Designing a nanobody against a SlyX family protein

A helical surface that mixes acidic, oily and basic side chains poses a chemical problem: a binder must cover the oily groups without stripping charged ones of water and leaving them unpaired. The site considered here, on a SlyX family protein from Rhodocyclales, was such a surface. All structures and all shifts in binding were computed, and none was checked by measurement.

Target: MMDGSIEERFARIESKLALAEDTVDALNMTVFRQQKQIERLQTQLAEMHRQMATLKPDSRRDLRDEIPPHY

Starting nanobody: QVQLQESGGGLVQAGGSLRLSCAASGTISSFYFLGWYRQAPGKERELVAGIARSGNTLYADSVKGRFTISRDNAKNTVYLQMNSLKPEDTAVYYCAVSSDLLWVLPPENFYWGQGTQVTVSS

The predicted pose of the binder on its target:
């Protein structure tokens, strides 16, 4: 196993550091994409909520007909 | 410390194009993230486009397909090509660079330029 040279040790450390930096960069990109997906889902939920709020109870019938207490 | 100077802003018709430049006093290849942000009056500053040290790019949804970020390490300059401009693109555009490896998190170590005004008339 060749690991006695200082230059060889620096080369191994630099290689591991480069891999770690690339891995963290890929994670940064993943987090960014996930945050954007969360924002899109939040927008979709807000739109669905607004559409539900515009469904007036005018399509509702008399409450006695639709939600009668069961005796 | 690094200093950033934006240029290339101005007034342009809707549908037109502008190219923003950001000249850095330091070596841009040493930063983990280079980006363009914008801030319209009364709004929060938002990311427009970024380029990671790896070369990966990212864009706000509102500008995808219209804007392109690029860099020239030899000139220590980052560019934003803006095509098909819309009035809603009107803002002050800021160049930013980060020395943080975790650049997606709220930045502690971002260096900011002074900003350049982009105005898109209808």
């Amino acid at each position: 196993m060749m690991d006695g040279s200082i230059e060889e040790r620096f080369a191994r450390i630099e290689s591991k550091l480069a891999l770690a930096e690339d891995t963290v960069d890929a994670l940064n990109m993943t987090v960014f994409r996930q945050q954007k997906q969360i924002e899109r889902l939040q927008t979709q939920l807000a739109e669905m909520h607004r559409q539900m709020a515009t469904l007036k109870p005018d399509s509702r019938r008399d409450l006695r007909d639709e939600i009668p207490p069961h005796y | 410390q690094v200093q950033l100077q934006e240029s290339g802003g101005g007034l342009v018709q809707a549908g037109g194009s502008l190219r923003l430049s950001c000249a850095a006093s330091g070596t841009i290849s040493s930063f983990y993230f280079l980006g363009w942000y914008r801030q319209a009056p009364g709004k929060e500053r938002e990311l427009v486009a970024g380029i990671a040290r790896s070369g990966n790019t990212l864009y706000a949804d509102s500008v995808k397909g219209r804007f392109t970020i690029s860099r020239d390490n030899a000139k220590n300059t980052v560019y934003l090509q803006m095509n098909s401009l819309k009035p809603e693109d009107t803002a002050v555009y800021y160049c930013a660079v980060s020395s943080d490896l975790l650049w997606v998190l709220p930045p502690e170590n971002f260096y900011w330029g002074q900003g350049t005004q982009v105005t898109v008339s209808s």

Numbering runs sequentially along each chain, not by an antibody scheme. Every change was made in the nanobody, whose binding loops are CDR1, CDR2 and CDR3.

In the starting model, the nanobody's Tyr32 (CDR1) hydrogen-bonded to target Glu21, and its Ser54 (CDR2) and Trp103 (CDR3) to target Asp25. Its Leu58, Leu101, Trp103 and Val104 covered the target's Val24, Asn28, Met29, Val31 and Phe32, while framework Asp61 paired with target Arg40. This was the first working design.

1. Tyrosine 32 to glycine, leucine 58 to isoleucine, tyrosine 59 to arginine and tryptophan 103 to isoleucine were strongly disfavored by the calculation. No reliable complex emerged. Removing the rings that had bonded to target Glu21 and Asp25 probably cost both packing and polar contact.

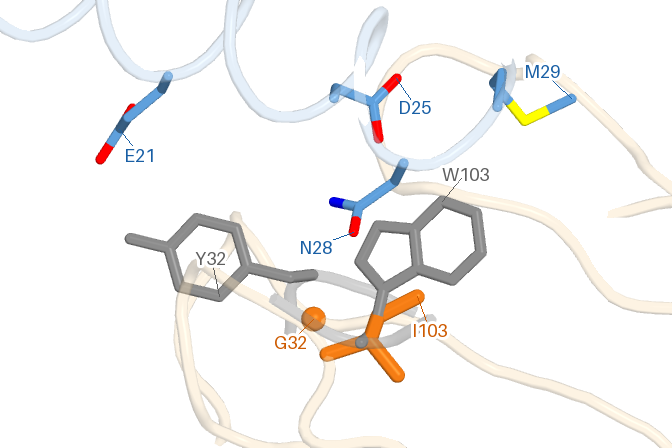
Tryptophan 103 to isoleucine and tyrosine 32 to glycine, laid onto the earlier pose, with old side chains gray, new ones orange and target Glu21, Asp25, Asn28 and Met29 blue. Throughout, dashed lines are the polar contacts of just the one model drawn; the text follows the consensus of the predictions, so the two can differ.

2. With arginine 53 to leucine, leucine 58 to lysine, leucine 102 to phenylalanine and valine 104 to serine, predicted affinity fell sharply. The binding position became uncertain. Leu58 and Val104 had both rested on target Phe32, which polar replacements would be expected to suit poorly.

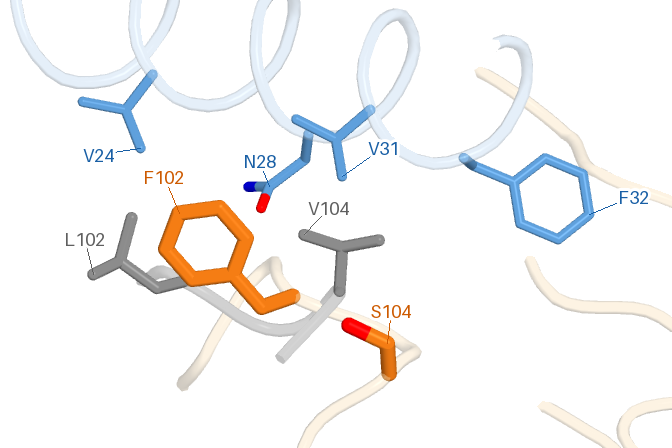
Valine 104 to serine and leucine 102 to phenylalanine, laid onto the earlier pose by target Val24, Asn28, Val31 and Phe32.

3. Tyrosine 32 to threonine, arginine 53 to glutamine, tyrosine 59 to phenylalanine and leucine 102 to phenylalanine were predicted to be damaging. The complex could not be placed with confidence. Of the original residues, only Tyr32 had made substantial contact, and threonine may have been too short to reach target Glu21.

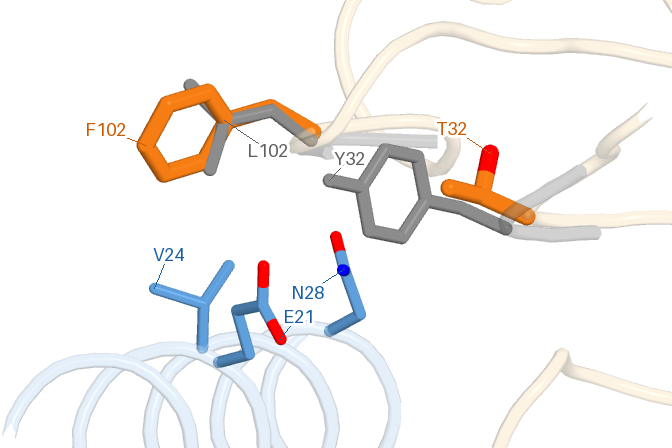
Leucine 102 to phenylalanine and tyrosine 32 to threonine, near target Glu21, Val24 and Asn28.

4. Serine 54 to asparagine and threonine 57 to glutamine, both in CDR2, were predicted to be tolerated, with no clear gain. The new amide preserved the hydrogen bond to target Asp25, and position 57 still only grazed target Met29. The working design stayed unchanged.

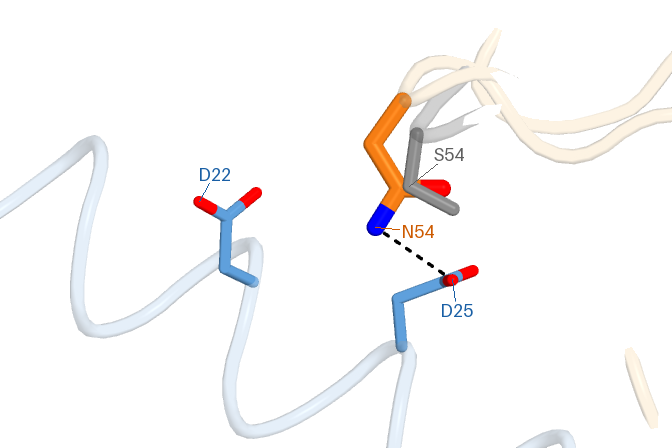
Serine 54 to asparagine, beside target Asp22 and Asp25.

5. For arginine 53 to tyrosine with leucine 101 to tyrosine, the predicted effect was negative. No dependable pose resulted. Leu101 had fitted against target Glu21 and Val24 while its backbone bonded to Asn28, an arrangement that a bulky ring may have disturbed.

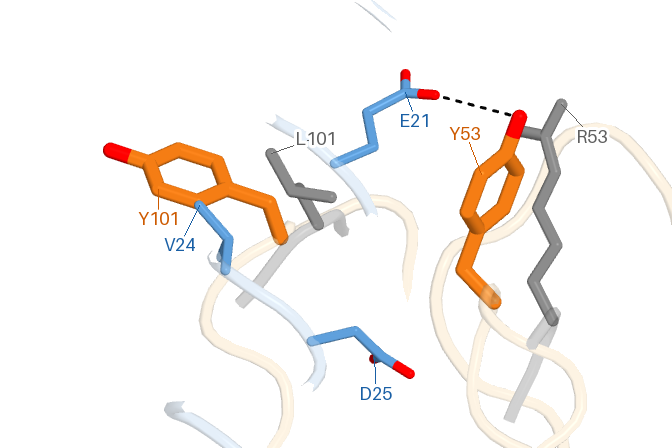
Leucine 101 to tyrosine and arginine 53 to tyrosine, near target Glu21, Val24 and Asp25.

6. Predicted affinity decreased with tyrosine 32 to asparagine and serine 54 to arginine. Both original residues had hydrogen-bonded to target acids, Glu21 and Asp25 respectively. The variant had no trustworthy pose, so adding positive charge near those acids was not sufficient here.

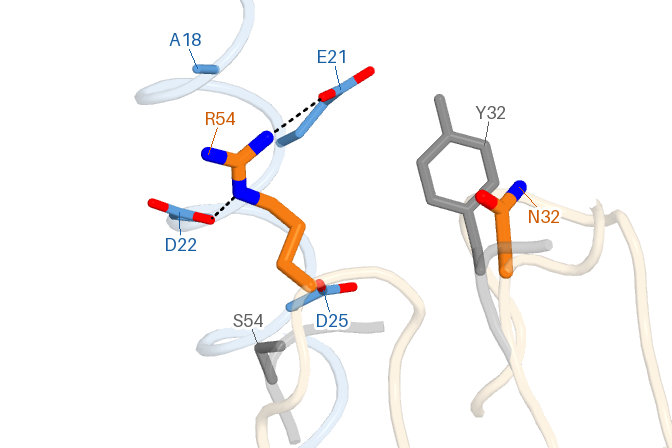
Serine 54 to arginine and tyrosine 32 to asparagine, near target Glu21, Asp22 and Asp25.

7. Leucine 101 to tyrosine, leucine 102 to tyrosine and tryptophan 103 to leucine were predicted to be severely damaging. This rebuilt CDR3 gave no convincing complex. Leucine could not donate tryptophan's hydrogen bond to target Asp25 and offered less surface to Asn28 and Met29, which may have contributed.

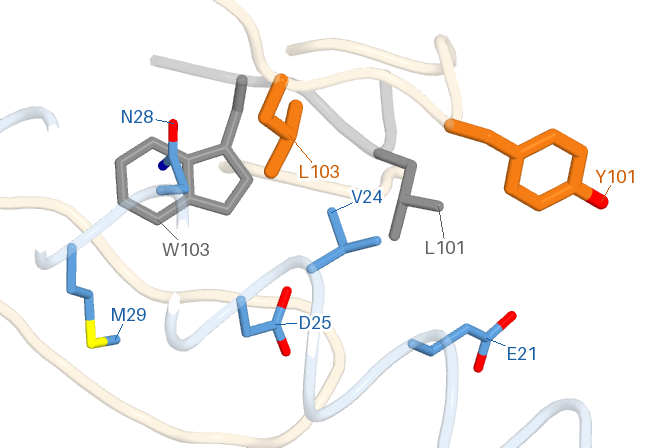
Leucine 101 to tyrosine and tryptophan 103 to leucine, by target Glu21, Val24, Asp25, Asn28 and Met29.

8. With alanine 52 to serine and asparagine 56 to arginine, predicted affinity rose. In CDR2, Ala52 had scarcely reached target Asp25, whereas the serine hydroxyl bonded to it. Asn56 had only leaned on target Met29; arginine kept that contact, added Ala26 and formed salt bridges with Asp22 and Asp25. Its long stem and charged tip apparently suited acids bordering an oily patch. Both changes entered the working design.

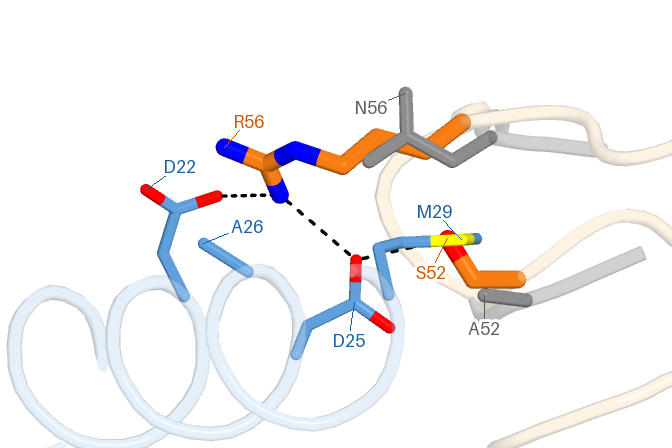
Asparagine 56 to arginine and alanine 52 to serine, with target Asp22, Asp25, Ala26 and Met29.

9. The calculation heavily disfavored arginine 56 to asparagine, leucine 58 to asparagine, leucine 101 to valine and leucine 102 to glycine. No pose was credible. The set removed the charge facing target Asp22 and Asp25 and reduced the hydrocarbon available to Val24, Met29 and Phe32, all plausible costs.

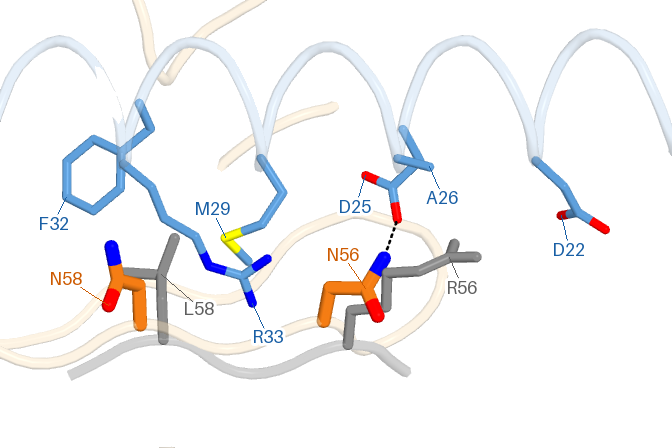
Arginine 56 to asparagine and leucine 58 to asparagine, near target Asp22, Asp25, Met29 and Phe32.

10. Leucine 101 to threonine with leucine 102 to tyrosine had a negative predicted effect. Thr101 retained the backbone bond to target Asn28 but lost leucine's packing on Val24, and Tyr102 merely brushed Asn28. Leaving Val24 uncovered was a possible cause.

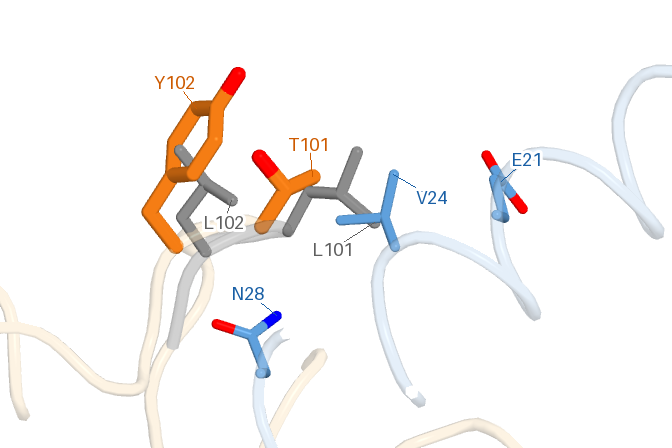
Leucine 101 to threonine and leucine 102 to tyrosine, by target Glu21, Val24 and Asn28.

11. Predicted affinity fell after threonine 57 to leucine and leucine 58 to tyrosine. Position 57 remained marginal. Tyr58 still met target Phe32 but gave up Met29, suggesting that a flat ring fitted between them less well than a branched chain.

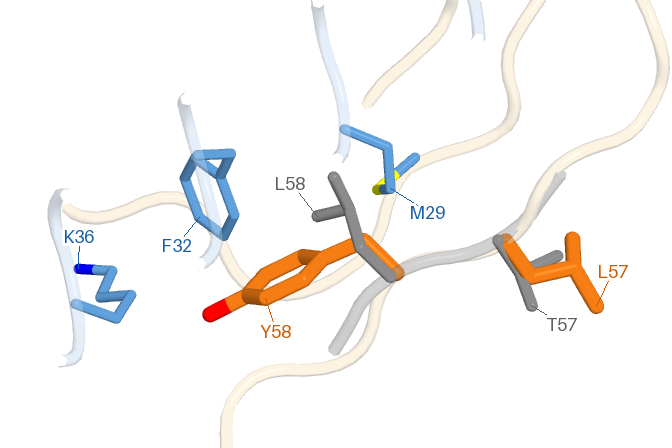
Leucine 58 to tyrosine and threonine 57 to leucine, near target Met29, Phe32 and Lys36.

12. Leucine 58 to isoleucine, leucine 102 to tyrosine and proline 106 to histidine were predicted to be advantageous. Ile58 kept target Met29 and Phe32 and also reached Arg33. Tyr102 settled against target Val24, which leucine had hardly touched, while position 106 still had no lasting contact. Elsewhere, the nanobody's Phe33 met target Phe32, its Leu47 met Lys36, and its Arg53 backbone bonded to Asp25. All three changes were carried forward. Ile58 and Tyr102 had each appeared in disfavored sets, so context evidently mattered.

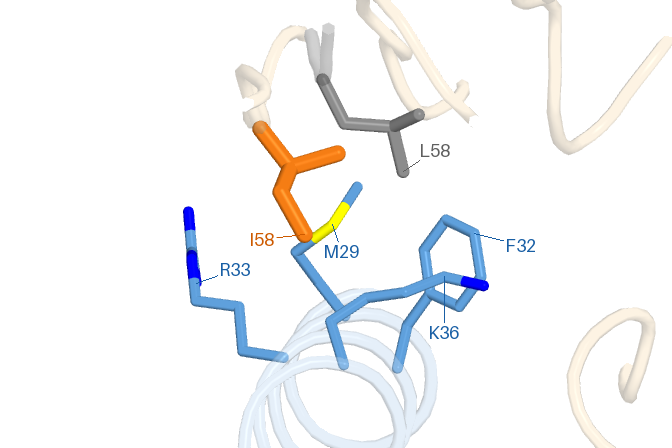
Leucine 58 to isoleucine, with target Met29, Phe32, Arg33 and Lys36.

13. Serine 52 to alanine, arginine 56 to asparagine and asparagine 109 to tyrosine brought a large decrease in predicted affinity. Ala52 lost the bond to target Asp25, and Asn56 offered a neutral hydrogen bond in place of salt bridges and packing. Tyr109 made no stable contact. The nanobody's Tyr32 regained target Glu21, but the contacts newly made by Phe33, Leu47 and Arg53 vanished. This supported the value of Ser52 and Arg56 as a pair.

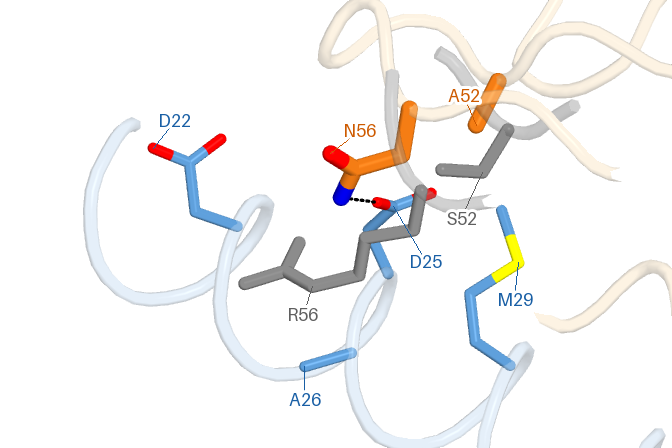
Arginine 56 to asparagine and serine 52 to alanine, with target Asp22, Asp25, Ala26 and Met29.

14. Predicted affinity increased with phenylalanine 31 to isoleucine, leucine 34 to methionine, serine 54 to asparagine and leucine 101 to threonine. Neither CDR1 position, 31 or 34, touched the target steadily before or after. Asn54 moved its side-chain bond from target Asp25 to Asp22 while its backbone held Asp25, and the Trp103 backbone gained a bond to target Asn28. Thr101 again released target Val24, perhaps affordable now that Tyr102 covered it. All four joined the working design, though none could be credited alone.

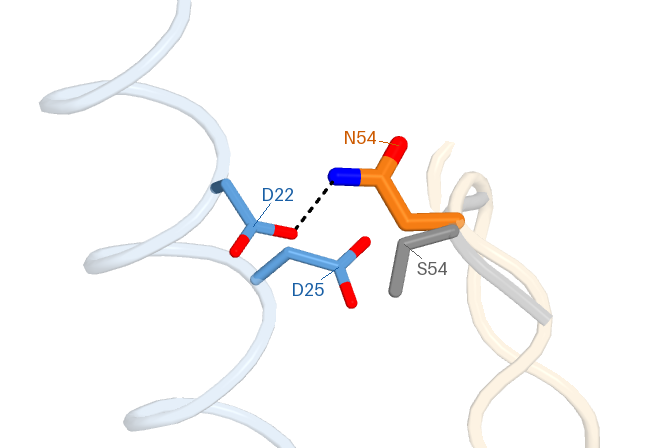
Serine 54 to asparagine, with target Asp22 and Asp25.

15. Asparagine 54 to serine, threonine 57 to isoleucine, tryptophan 103 to phenylalanine and valine 104 to leucine were strongly disfavored in the calculation. Ser54 still bonded to both target aspartates, but position 57 lost its backbone bond to target Arg33. Phe103 gave up target Met29, Phe32 and the backbone bond to Asn28, and Leu104 shifted from Val31 toward Met29. Despite new packing elsewhere, the loops seemed to have slipped from their earlier fit.

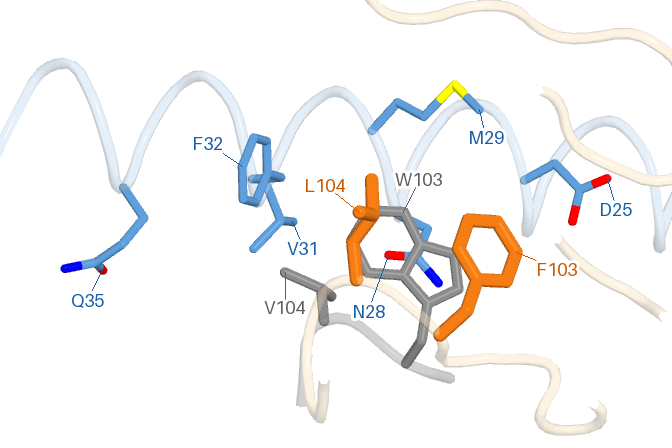
Valine 104 to leucine and tryptophan 103 to phenylalanine, by target Asp25, Asn28, Met29, Val31 and Phe32.

16. For arginine 53 to tyrosine, tyrosine 102 to threonine and tryptophan 103 to arginine, the predicted effect was strongly negative. No binding position could be trusted. The CDR3 rings had covered target Val24, Met29 and Phe32, surfaces probably ill served by a small polar group and a charge.

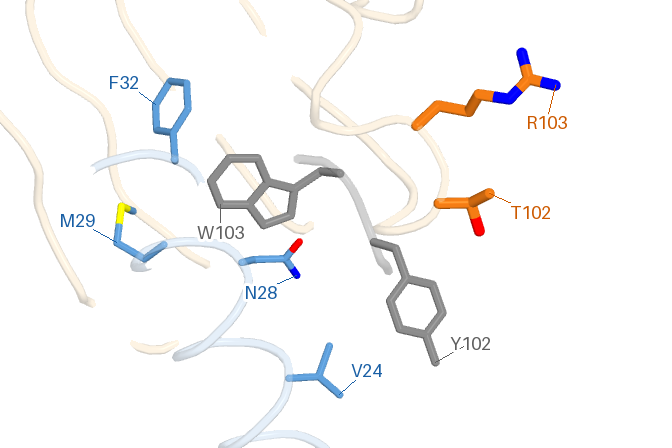
Tryptophan 103 to arginine and tyrosine 102 to threonine, laid onto the earlier pose by target Val24, Asn28, Met29 and Phe32.

17. Predicted affinity fell steeply with phenylalanine 33 to valine, arginine 56 to threonine and valine 104 to isoleucine. Ile104 kept valine's contacts and added target Gln35. However, Val33 no longer reached target Phe32, Thr56 retained only Met29, and the bonds from Arg53 and Asn54 to the target aspartates disappeared. These losses seemed the likelier cause.

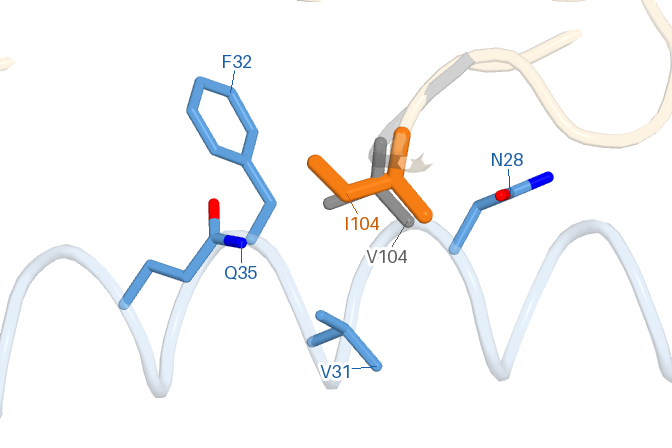
Valine 104 to isoleucine, with target Asn28, Val31, Phe32 and Gln35.

The best design was that of step 14, which also carried the changes from steps 8 and 12. Its predicted affinity was far above that of the start, and its interface was modelled with confidence.

Final nanobody: QVQLQESGGGLVQAGGSLRLSCAASGTISSIYFMGWYRQAPGKERELVAGISRNGRTIYADSVKGRFTISRDNAKNTVYLQMNSLKPEDTAVYYCAVSSDTYWVLHPENFYWGQGTQVTVSS

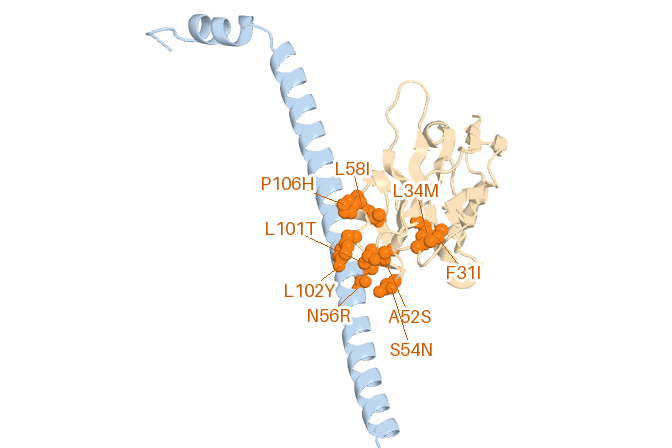
The whole final complex, with the target pale blue, the nanobody pale orange and side chains that differ from the start as orange spheres.

At the target's Asp22 and Asp25, the predictions favored hydrogen-bond donors and a well-placed positive charge, supplied by the nanobody's Ser52, Asn54 and Arg56. Around target Met29, Val31 and Phe32, they favored a close-fitting hydrophobic cover of aromatic Phe33 and Trp103 with branched Leu47, Ile58 and Val104. Tyr102 covered target Val24, the CDR3 backbone at 101, 103 and 104 held target Asn28, and Asp61 paired with target Arg40.

The calculations argued against shortening Arg56, replacing Trp103, or putting polar side chains at 58 and 104. These changes were always tested alongside others, so the warnings are inferences from combinations.